The target, a DUF4325 domain-containing protein from Gammaproteobacteria (possibly one domain of it): MINIVIAKDFSKTPFGRYTTDSPNSAERFRRDFLVPAFKSGEQDVVVDFRGIAYGIGSSFLEEAFGGLVRKEGLAKSRLKGRLVIKSDMPFYKEQIEKFIDIAEPEAS

The starting binder, a nanobody numbered sequentially rather than by an antibody scheme: EVQLVESGGGLVQPGRSLTLSCAASGFTVSNYEVGWYRQAPGKQRELVAAIVGSYTLYADSVKGRFTISRDNAKNSIYLQMNSLRPEDTALYYCAADVLADRKKYWGQGTQVTVSS

Co-folded model of the target and the binder:
């Protein structure tokens, strides 16, 4: 089990899609935390949303998690079988699952 | 076609105020995440303020001095900048994340220079 606590390990204030938007961007979170976790083995990857200072916007969630399919080429079935969302709000899990489901590879 | 056009920049003395405006077309500002960014010479672009769903975000360096707002009738975004300091000197950009397009759009920027 690989645990990622966003507020502790990354930022209390995640924002934006790209590193050019914010130092606490979805692109950096995906690159530095999500991809290494999914590629390090077959363990479950737990992403914990508790303790963030504000809500996390849909654009961040789409770029971070949808981007695993779109930009990193990870298979949807592997993501959904291993990803565990911890949150006081079911909204984050619902949105993340939707963004993974609708994502298509962009490696064209 | 999505467009963002900033205005309101200029040269001002420290301690004064400016209001930046951003006129949006091709999308409805009320439906998307919108914000202001700035880039000083030799520095990385940084977030100044954003509206994200029901809440607003501010960079620590501008909290209490700057206010972001949105006017849905005019399809516009504003940045009220009070108590301006020389370190606020930068090119200020309006940006919008259009979720349906999975893309962030940028204006061309408006220069703010705070100098004696």
């Amino acid at each position: 089990m690989i645990n990622i606590v966003i507020a502790k390990d990354f930022s209390k204030t995640p924002f934006g899609r790209y590193t050019t938007d914010s130092p606490n961007s979805a692109e950096r979170f995906r690159r530095d935390f999500l991809v290494p976790a999914f590629k390090s083995g077959e363990q479950d990857v737990v992403v914990d949303f508790r303790g963030i200072a504000y809500g996390i916007g849909s654009s961040f969630l789409e770029e971070a998690f949808g981007g695993l399919v779109r930009k990193e080429g990870l298979a949807k079935s592997r993501l959904k079988g291993r990803l565990v969302i911890k949150s006081d709000m079911p909204f984050y899990k619902e949105q993340i699952e939707k963004f993974i489901d609708i994502a298509e590879p962009e490696a064209s | 076609e999505v467009q963002l056009v900033e205005s309101g920049g200029g040269l001002v003395q420290p301690g004064r105020s400016l209001t930046l405006s951003c006129a949006a077309s091709g999308f409805t500002v009320s439906n998307y995440e919108v914000g202001w960014y700035r880039q000083a010479p030799g520095k990385q672009r940084e977030l100044v303020a954003a509206i994200v769903g029901s809440y607003t975000l501010y960079a620590d360096s501008v909290k209490g001095r700057f206010t972001i707002s949105r006017d849905n009738a005019k399809n516009s975004i504003y940045l009220q900048m009070n108590s301006l300091r020389p370190e606020d000197t930068a090119l200020y950009y309006c940006a919008a994340d259009v979720l349906a397009d999975r893309k962030k759009y940028w204006g061309q920027g408006t220069q703010v220079t705070v100098s004696s």

The site on the target includes a loop carrying F15, R17 and D21, a second loop spanning Y54 to G57, and the helical residues S58, S59, E62 and R70. All structures and outcomes here come from computer predictions of the interface, not from measurements. Each step makes swaps in the template, the best binder so far.

## Step 1

What follows from E to T at position 33 and K to D at position 104?

Predicted binding is weaker, with no reliable pose. In the template, E33 hydrogen-bonds to target S58 and S59, and K104 rests against target D21. Threonine may be too short, and aspartate may repel D21.

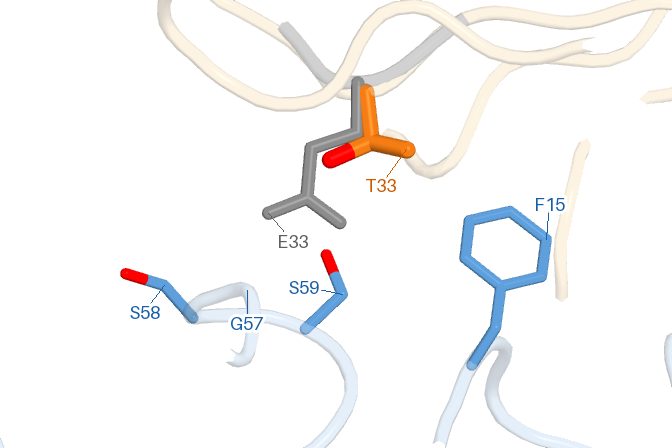
E to T at position 33 near target G57, S58 and S59, with the old side chain gray, the new orange and the target blue. Here and below, any dashes link polar atoms that lie close in one sampled model; some don't hold up in repeat predictions, and the text doesn't count them.

## Step 2

How does the binder fare with E to H at position 33 and D to H at position 97?

Predicted affinity is lower, and placement is uncertain. Binder D97 normally forms a salt bridge with target R17, and both acids hydrogen-bond to target S59. Mostly neutral histidines probably replace them poorly.

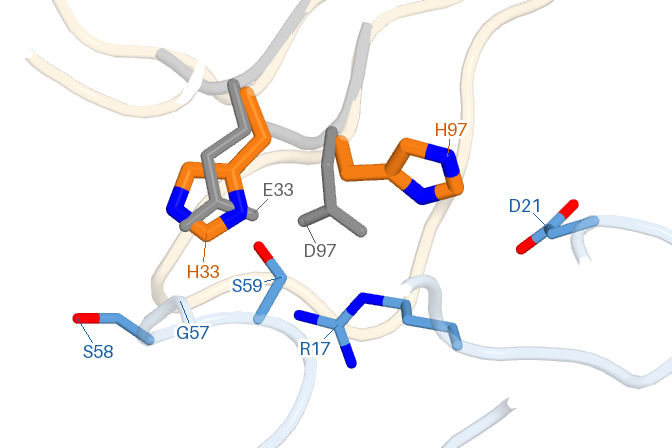
Histidines at positions 33 and 97, overlaid on the template's pose near target R17 and S59.

## Step 3

What about T to I at position 56, R to K at 102 and K to R at 104?

The set is computed to be unfavorable. Template T56 only grazes target Y54, while R102 meets target E62 and R70. Charge is conserved and no dependable pose emerges, so the cause is unclear.

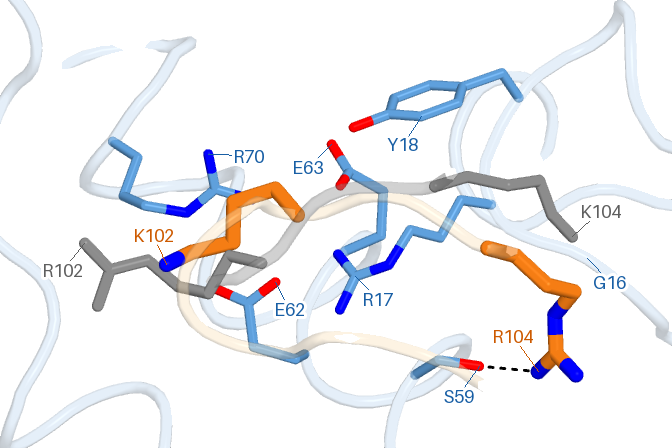
R to K at position 102 and K to R at 104, near target R17, E62 and R70.

## Step 4

What comes of Y to L at position 55, L to K at 57 and L to E at 99?

These swaps are predicted to weaken binding. The old residues lie against target F15, Y54, G55, S58 and E62, and the new ones cannot be placed reliably. Charges may suit the two leucine sites poorly.

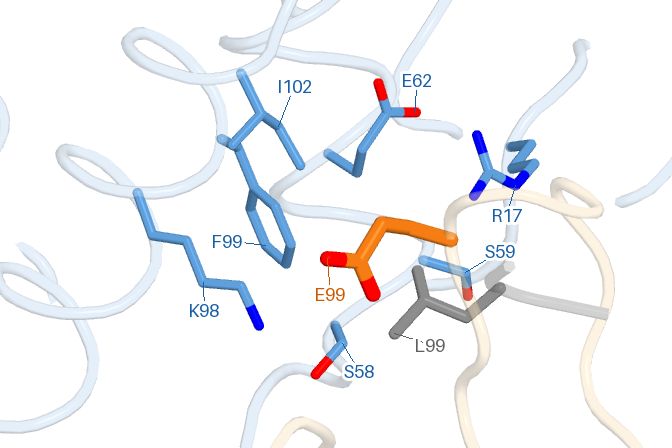
L to E at position 99, near target S58 and E62.

## Step 5

How do Y to R at position 55, L to S at 99 and K to W at 104 affect binding?

Predicted affinity is higher, and this becomes the template. Where K104 met only target D21, W104 spreads across F15, G16, R17 and D21 and hydrogen-bonds to S59. Its broad ring plausibly suits that loop, though it is not tested alone.

Binder R55 trades target Y54 and G55 for F91, while S99 gives up leucine's packing. The binder's framework residues R45 and W106 gain hydrogen bonds to target D21.

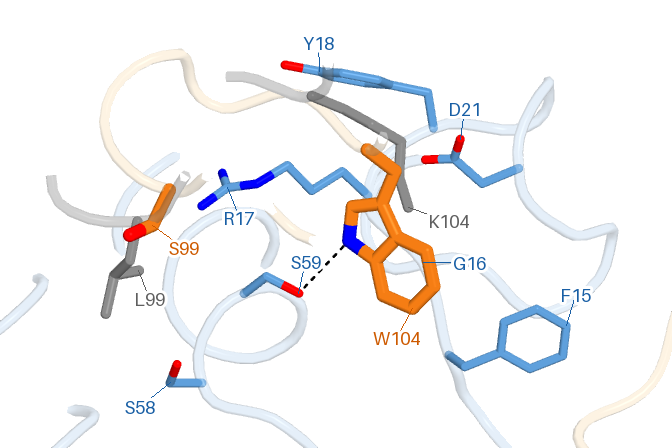
K to W at position 104 and L to S at 99, near target F15, R17, D21 and S59.

## Step 6

What happens with L to N at position 57 and Y to W at position 58?

Predicted binding is stronger, and both swaps carry forward. Binder N57 still lies against target Y54 and adds a hydrogen bond to the G55 backbone, which may explain the gain. Binder W58 makes no lasting contact, where tyrosine brushed Y54.

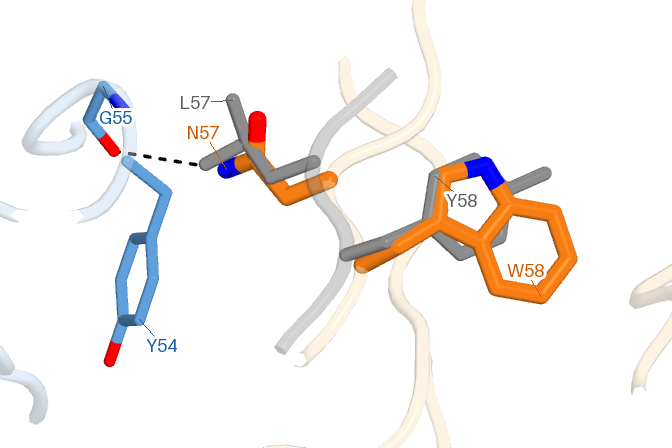
L to N at position 57 and Y to W at 58, near target Y54 and G55.

## Step 7

What results from Y to Q at position 32, R to Y at 55 and S to L at 99?

Predicted affinity is lower. Binder position 32 stays off the target and L99 only skims it. Y55 reaches target G55 and M89, whereas R55 has no steady partner in this template. However, binder W104 loses target F15 and R45 loses its D21 bond, perhaps outweighing the gains.

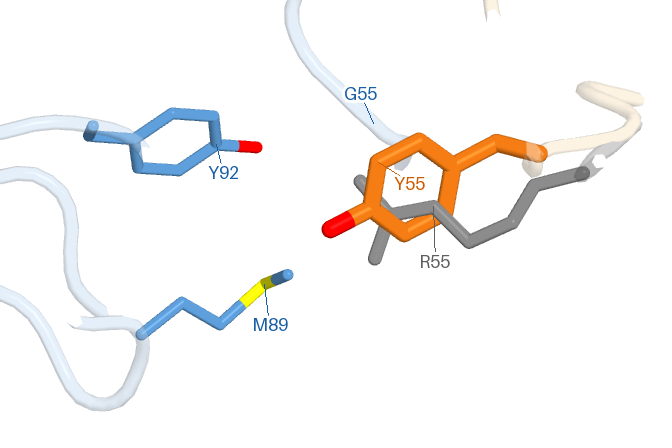
R to Y at position 55 near target G55 and M89, with the template overlaid on the new pose.

## Step 8

What do D to L at position 97, R to K at 102 and W to D at 104 do?

Predicted binding is far weaker, with no trustworthy pose. Template R102 now forms salt bridges with target E62 and E106, D97 bonds to target S59, and W104 covers the F15 loop. The swaps probably disturb several anchors at once.

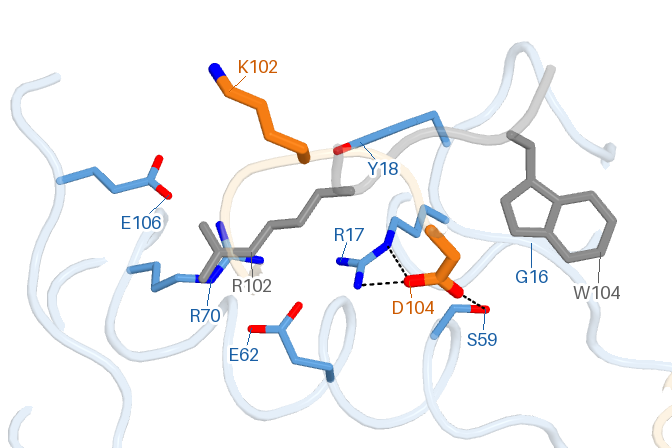
R to K at position 102 and W to D at 104, near target R17, E62 and E106.

## Step 9

How about N to Y at position 57, D to Y at 97 and S to Y at 99?

The trio is computed to be strongly unfavorable, and the binder docks differently. Position 57 moves from target Y54 and G55 to target E62, F99 and I102. Binder Y97 and Y99 leave target S59 for the G55 loop and F15, respectively. The rings may not fit the original arrangement.

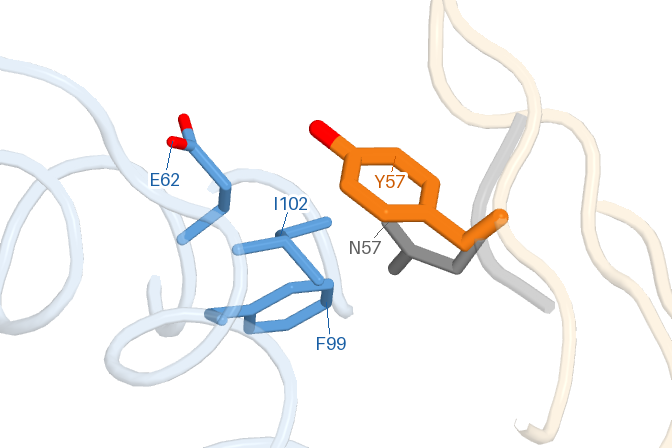
N to Y at position 57 near target E62, F99 and I102, with the template overlaid on the new pose.

## Step 10

What follows from E to D at position 33, R to P at 102 and W to R at 104?

Predicted affinity is much lower, and the pose shifts. Binder D33 bonds to target S59 and R104 pairs with target D21, but P102 retains only target R70. The new bonds apparently cannot repay the lost salt bridges and tryptophan packing.

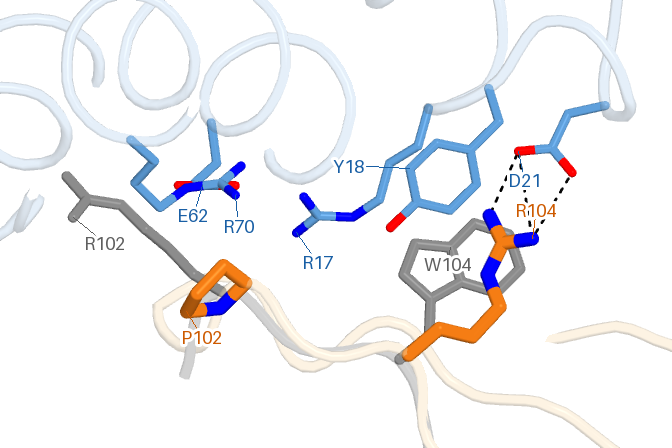
R to P at position 102 and W to R at 104 near target D21 and R70, with the template overlaid on the new pose.

## Step 11

What is the effect of R to L at position 102 and K to F at position 103?

The pair is predicted to weaken binding greatly, leaving the pose unresolved. Template K103 only brushes target R17 and Y18, so losing R102's salt bridges to target E62 and E106 is the likelier cause.

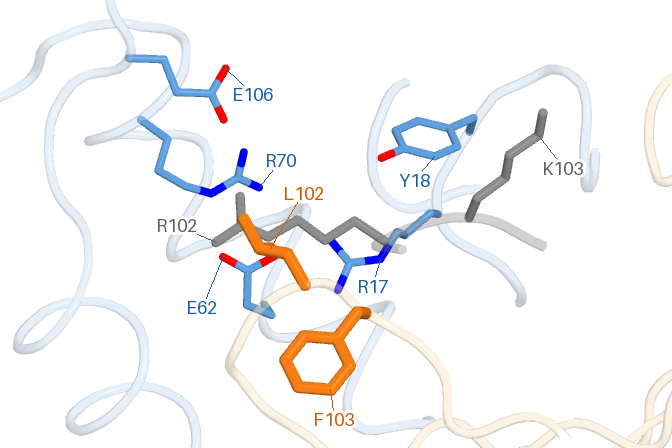
R to L at position 102 and K to F at 103, near target R17, E62 and E106.

## Step 12

How do D to Y at position 97, S to Y at 99 and W to F at 104 fare?

Predicted binding is much weaker, without a reliable pose. Phenylalanine offers the target's F15 loop less surface than tryptophan, and the tyrosines may crowd target S59, which the smaller residues touched.

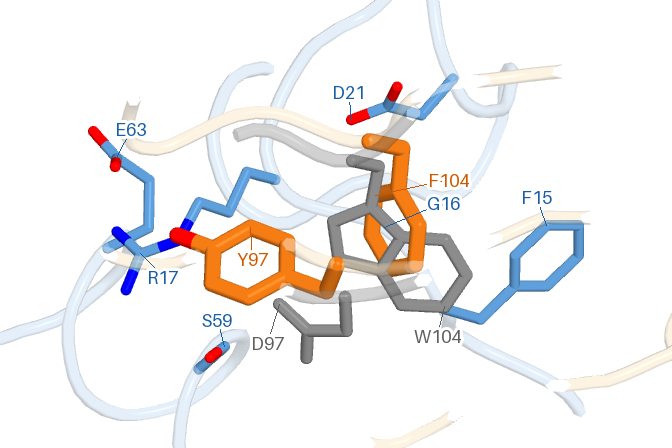
W to F at position 104 and D to Y at 97, overlaid on the template's pose near target F15, R17 and S59.

## Step 13

What about N to L at position 57 with W to R at position 104?

Predicted affinity is far lower, and placement is uncertain. Leucine's side chain cannot hydrogen-bond to target G55, and flexible arginine probably cannot match tryptophan's packing on target F15, G16 and R17.

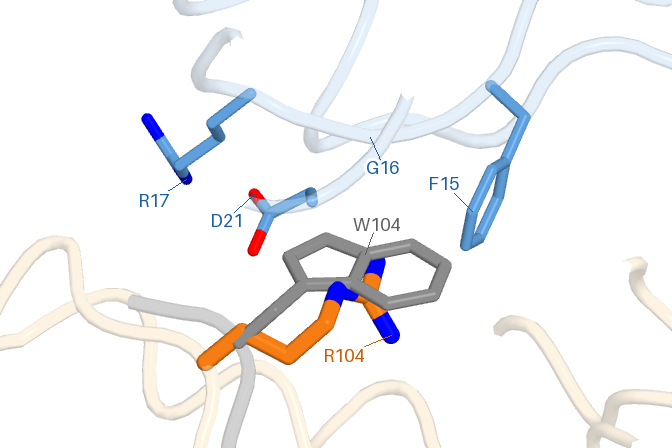
W to R at position 104, near target F15, G16, R17 and D21.

## Step 14

What comes of W to Y at position 58, S to L at 99 and W to K at 104?

These reversions are computed to be highly unfavorable, with no settled pose. Of the replaced residues, only W104 makes substantial target contact, so its loss is the main suspect.

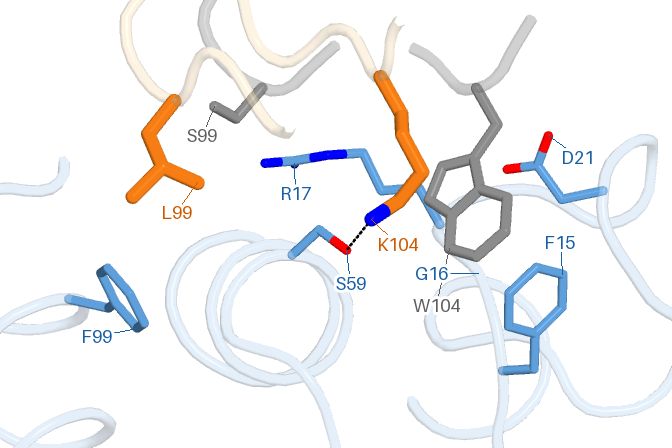
W to K at position 104 and S to L at 99, near target F15, R17 and D21.

## Step 15

What if W to Y at position 58 and S to L at 99 accompany W to D at 104?

Predicted binding is again far weaker than the template's, and the pose is unresolved. Both charges fare badly at binder position 104, suggesting that lost ring packing matters more than the sign of the charge.

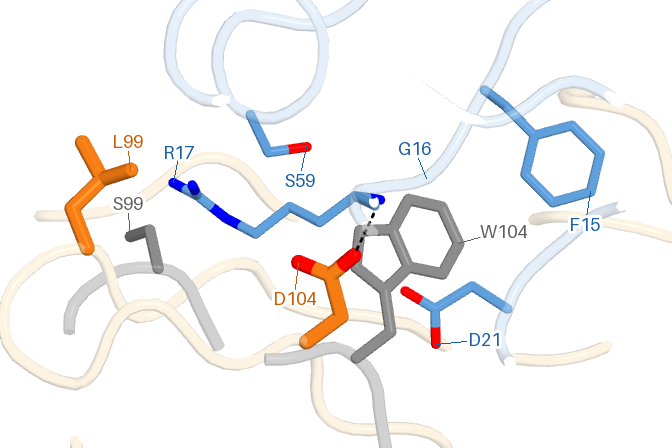
W to D at position 104 and S to L at 99, near target F15, R17 and D21.

## Step 16

What happens with N to G at position 57, S to G at 99 and W to R at 104?

Predicted affinity is much lower. In a shifted pose, binder G57 loses contact and the G99 backbone bonds to target S58. Binder R104 pairs with target D21 and touches Y18, but it leaves F15 and may be repelled by nearby R17.

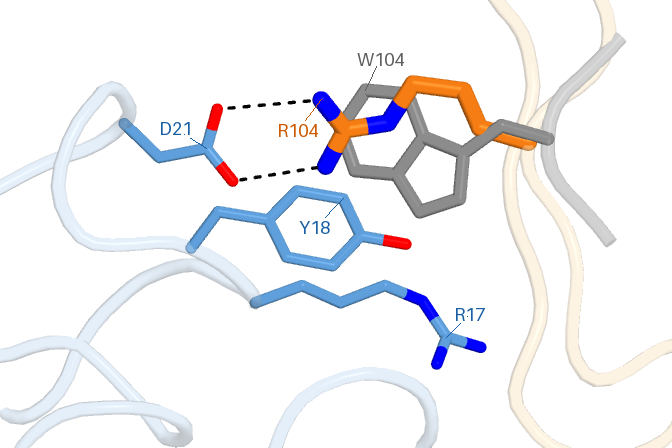
W to R at position 104 near target R17, Y18 and D21, with the template overlaid on the new pose.

## Step 17

What results from R to Y at position 55, S to L at 99 and W to K at 104?

Undoing step 5 is predicted to weaken binding sharply, and no dependable pose emerges. Template R55 and S99 make little contact, again pointing to W104's hold on the target's F15 loop.

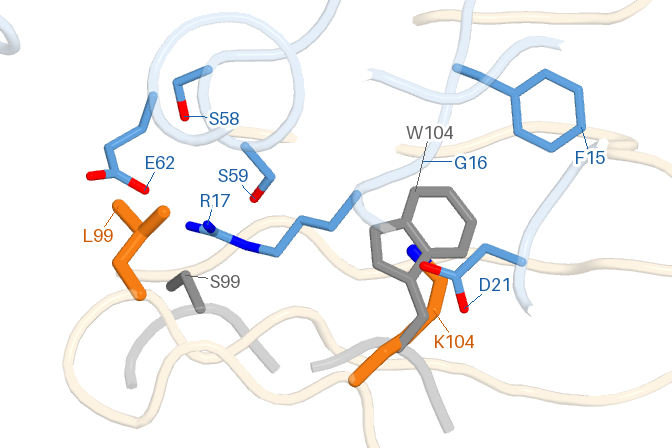
W to K at position 104 and S to L at 99, near target F15, D21 and S59.

## Step 18

How does the binder fare with V to I at position 29, Y to E at 32 and N to M at 57?

Predicted binding is far stronger, and all three swaps enter the template. Binder M57 exchanges asparagine's Y54 contact and hydrogen bond for packing against target G55 and I56. Binder E33 regains hydrogen bonds to target S59, although D97 loses its own and some framework contacts go.

Positions 29 and 32 make no steady contact before or after. Methionine's flexible, nonpolar chain may seat the binder better, but indirect help from the other swaps remains possible.

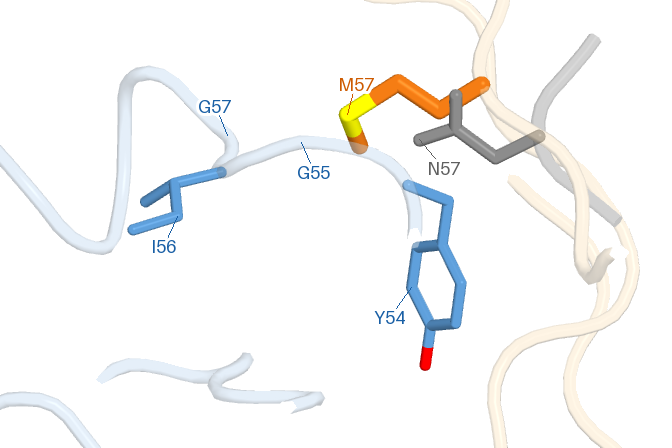
N to M at position 57, near target Y54, G55, I56 and G57.

## Step 19

What do E to D at position 33 and D to N at position 97 do?

Predicted affinity is lower. Binder D33 keeps the bonds to target S58 and S59, but N97 reduces the salt bridge with target R17 to a hydrogen bond. The pose shifts, and binder V52 loses target S58 while R55 loses its bond to target I56. Shorter reach, lost charge or both may be responsible.

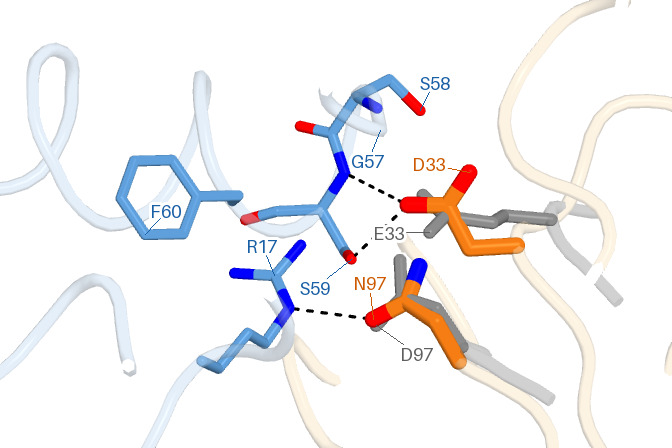
E to D at position 33 and D to N at 97, near target R17, S58 and S59.

## What this target wants

The best design combines steps 5, 6 and 18, with far higher predicted affinity than the start and a confidently modelled interface: EVQLVESGGGLVQPGRSLTLSCAASGFTISNEEVGWYRQAPGKQRELVAAIVGSRTMWADSVKGRFTISRDNAKNSIYLQMNSLRPEDTALYYCAADVSADRKWYWGQGTQVTVSS

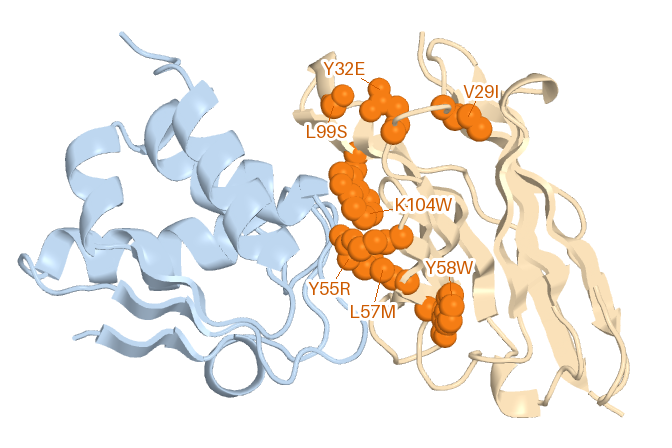
The final complex, with the target pale blue, the binder pale orange and side chains that differ from the start as orange spheres.

In the binder's CDR3, the predictions favor tryptophan at 104 to cover the target's F15 loop, arginine at 102 to pair with target E62 and E106, and aspartate at 97 to pair with target R17. In CDR1, they favor glutamate at 33, bonding to target S58 and S59. In CDR2, methionine at 57 lies along target G55 and I56, accompanied by V52 and R55. Framework residues Y37, L47 and W106 add nonpolar packing against target F15 and Y54.

Because swaps always come in groups, each single preference is an inference. The predictions disfavor designs that put a charged residue or a smaller ring at 104, replace R102, shorten or neutralize E33, or remove the acid at 97.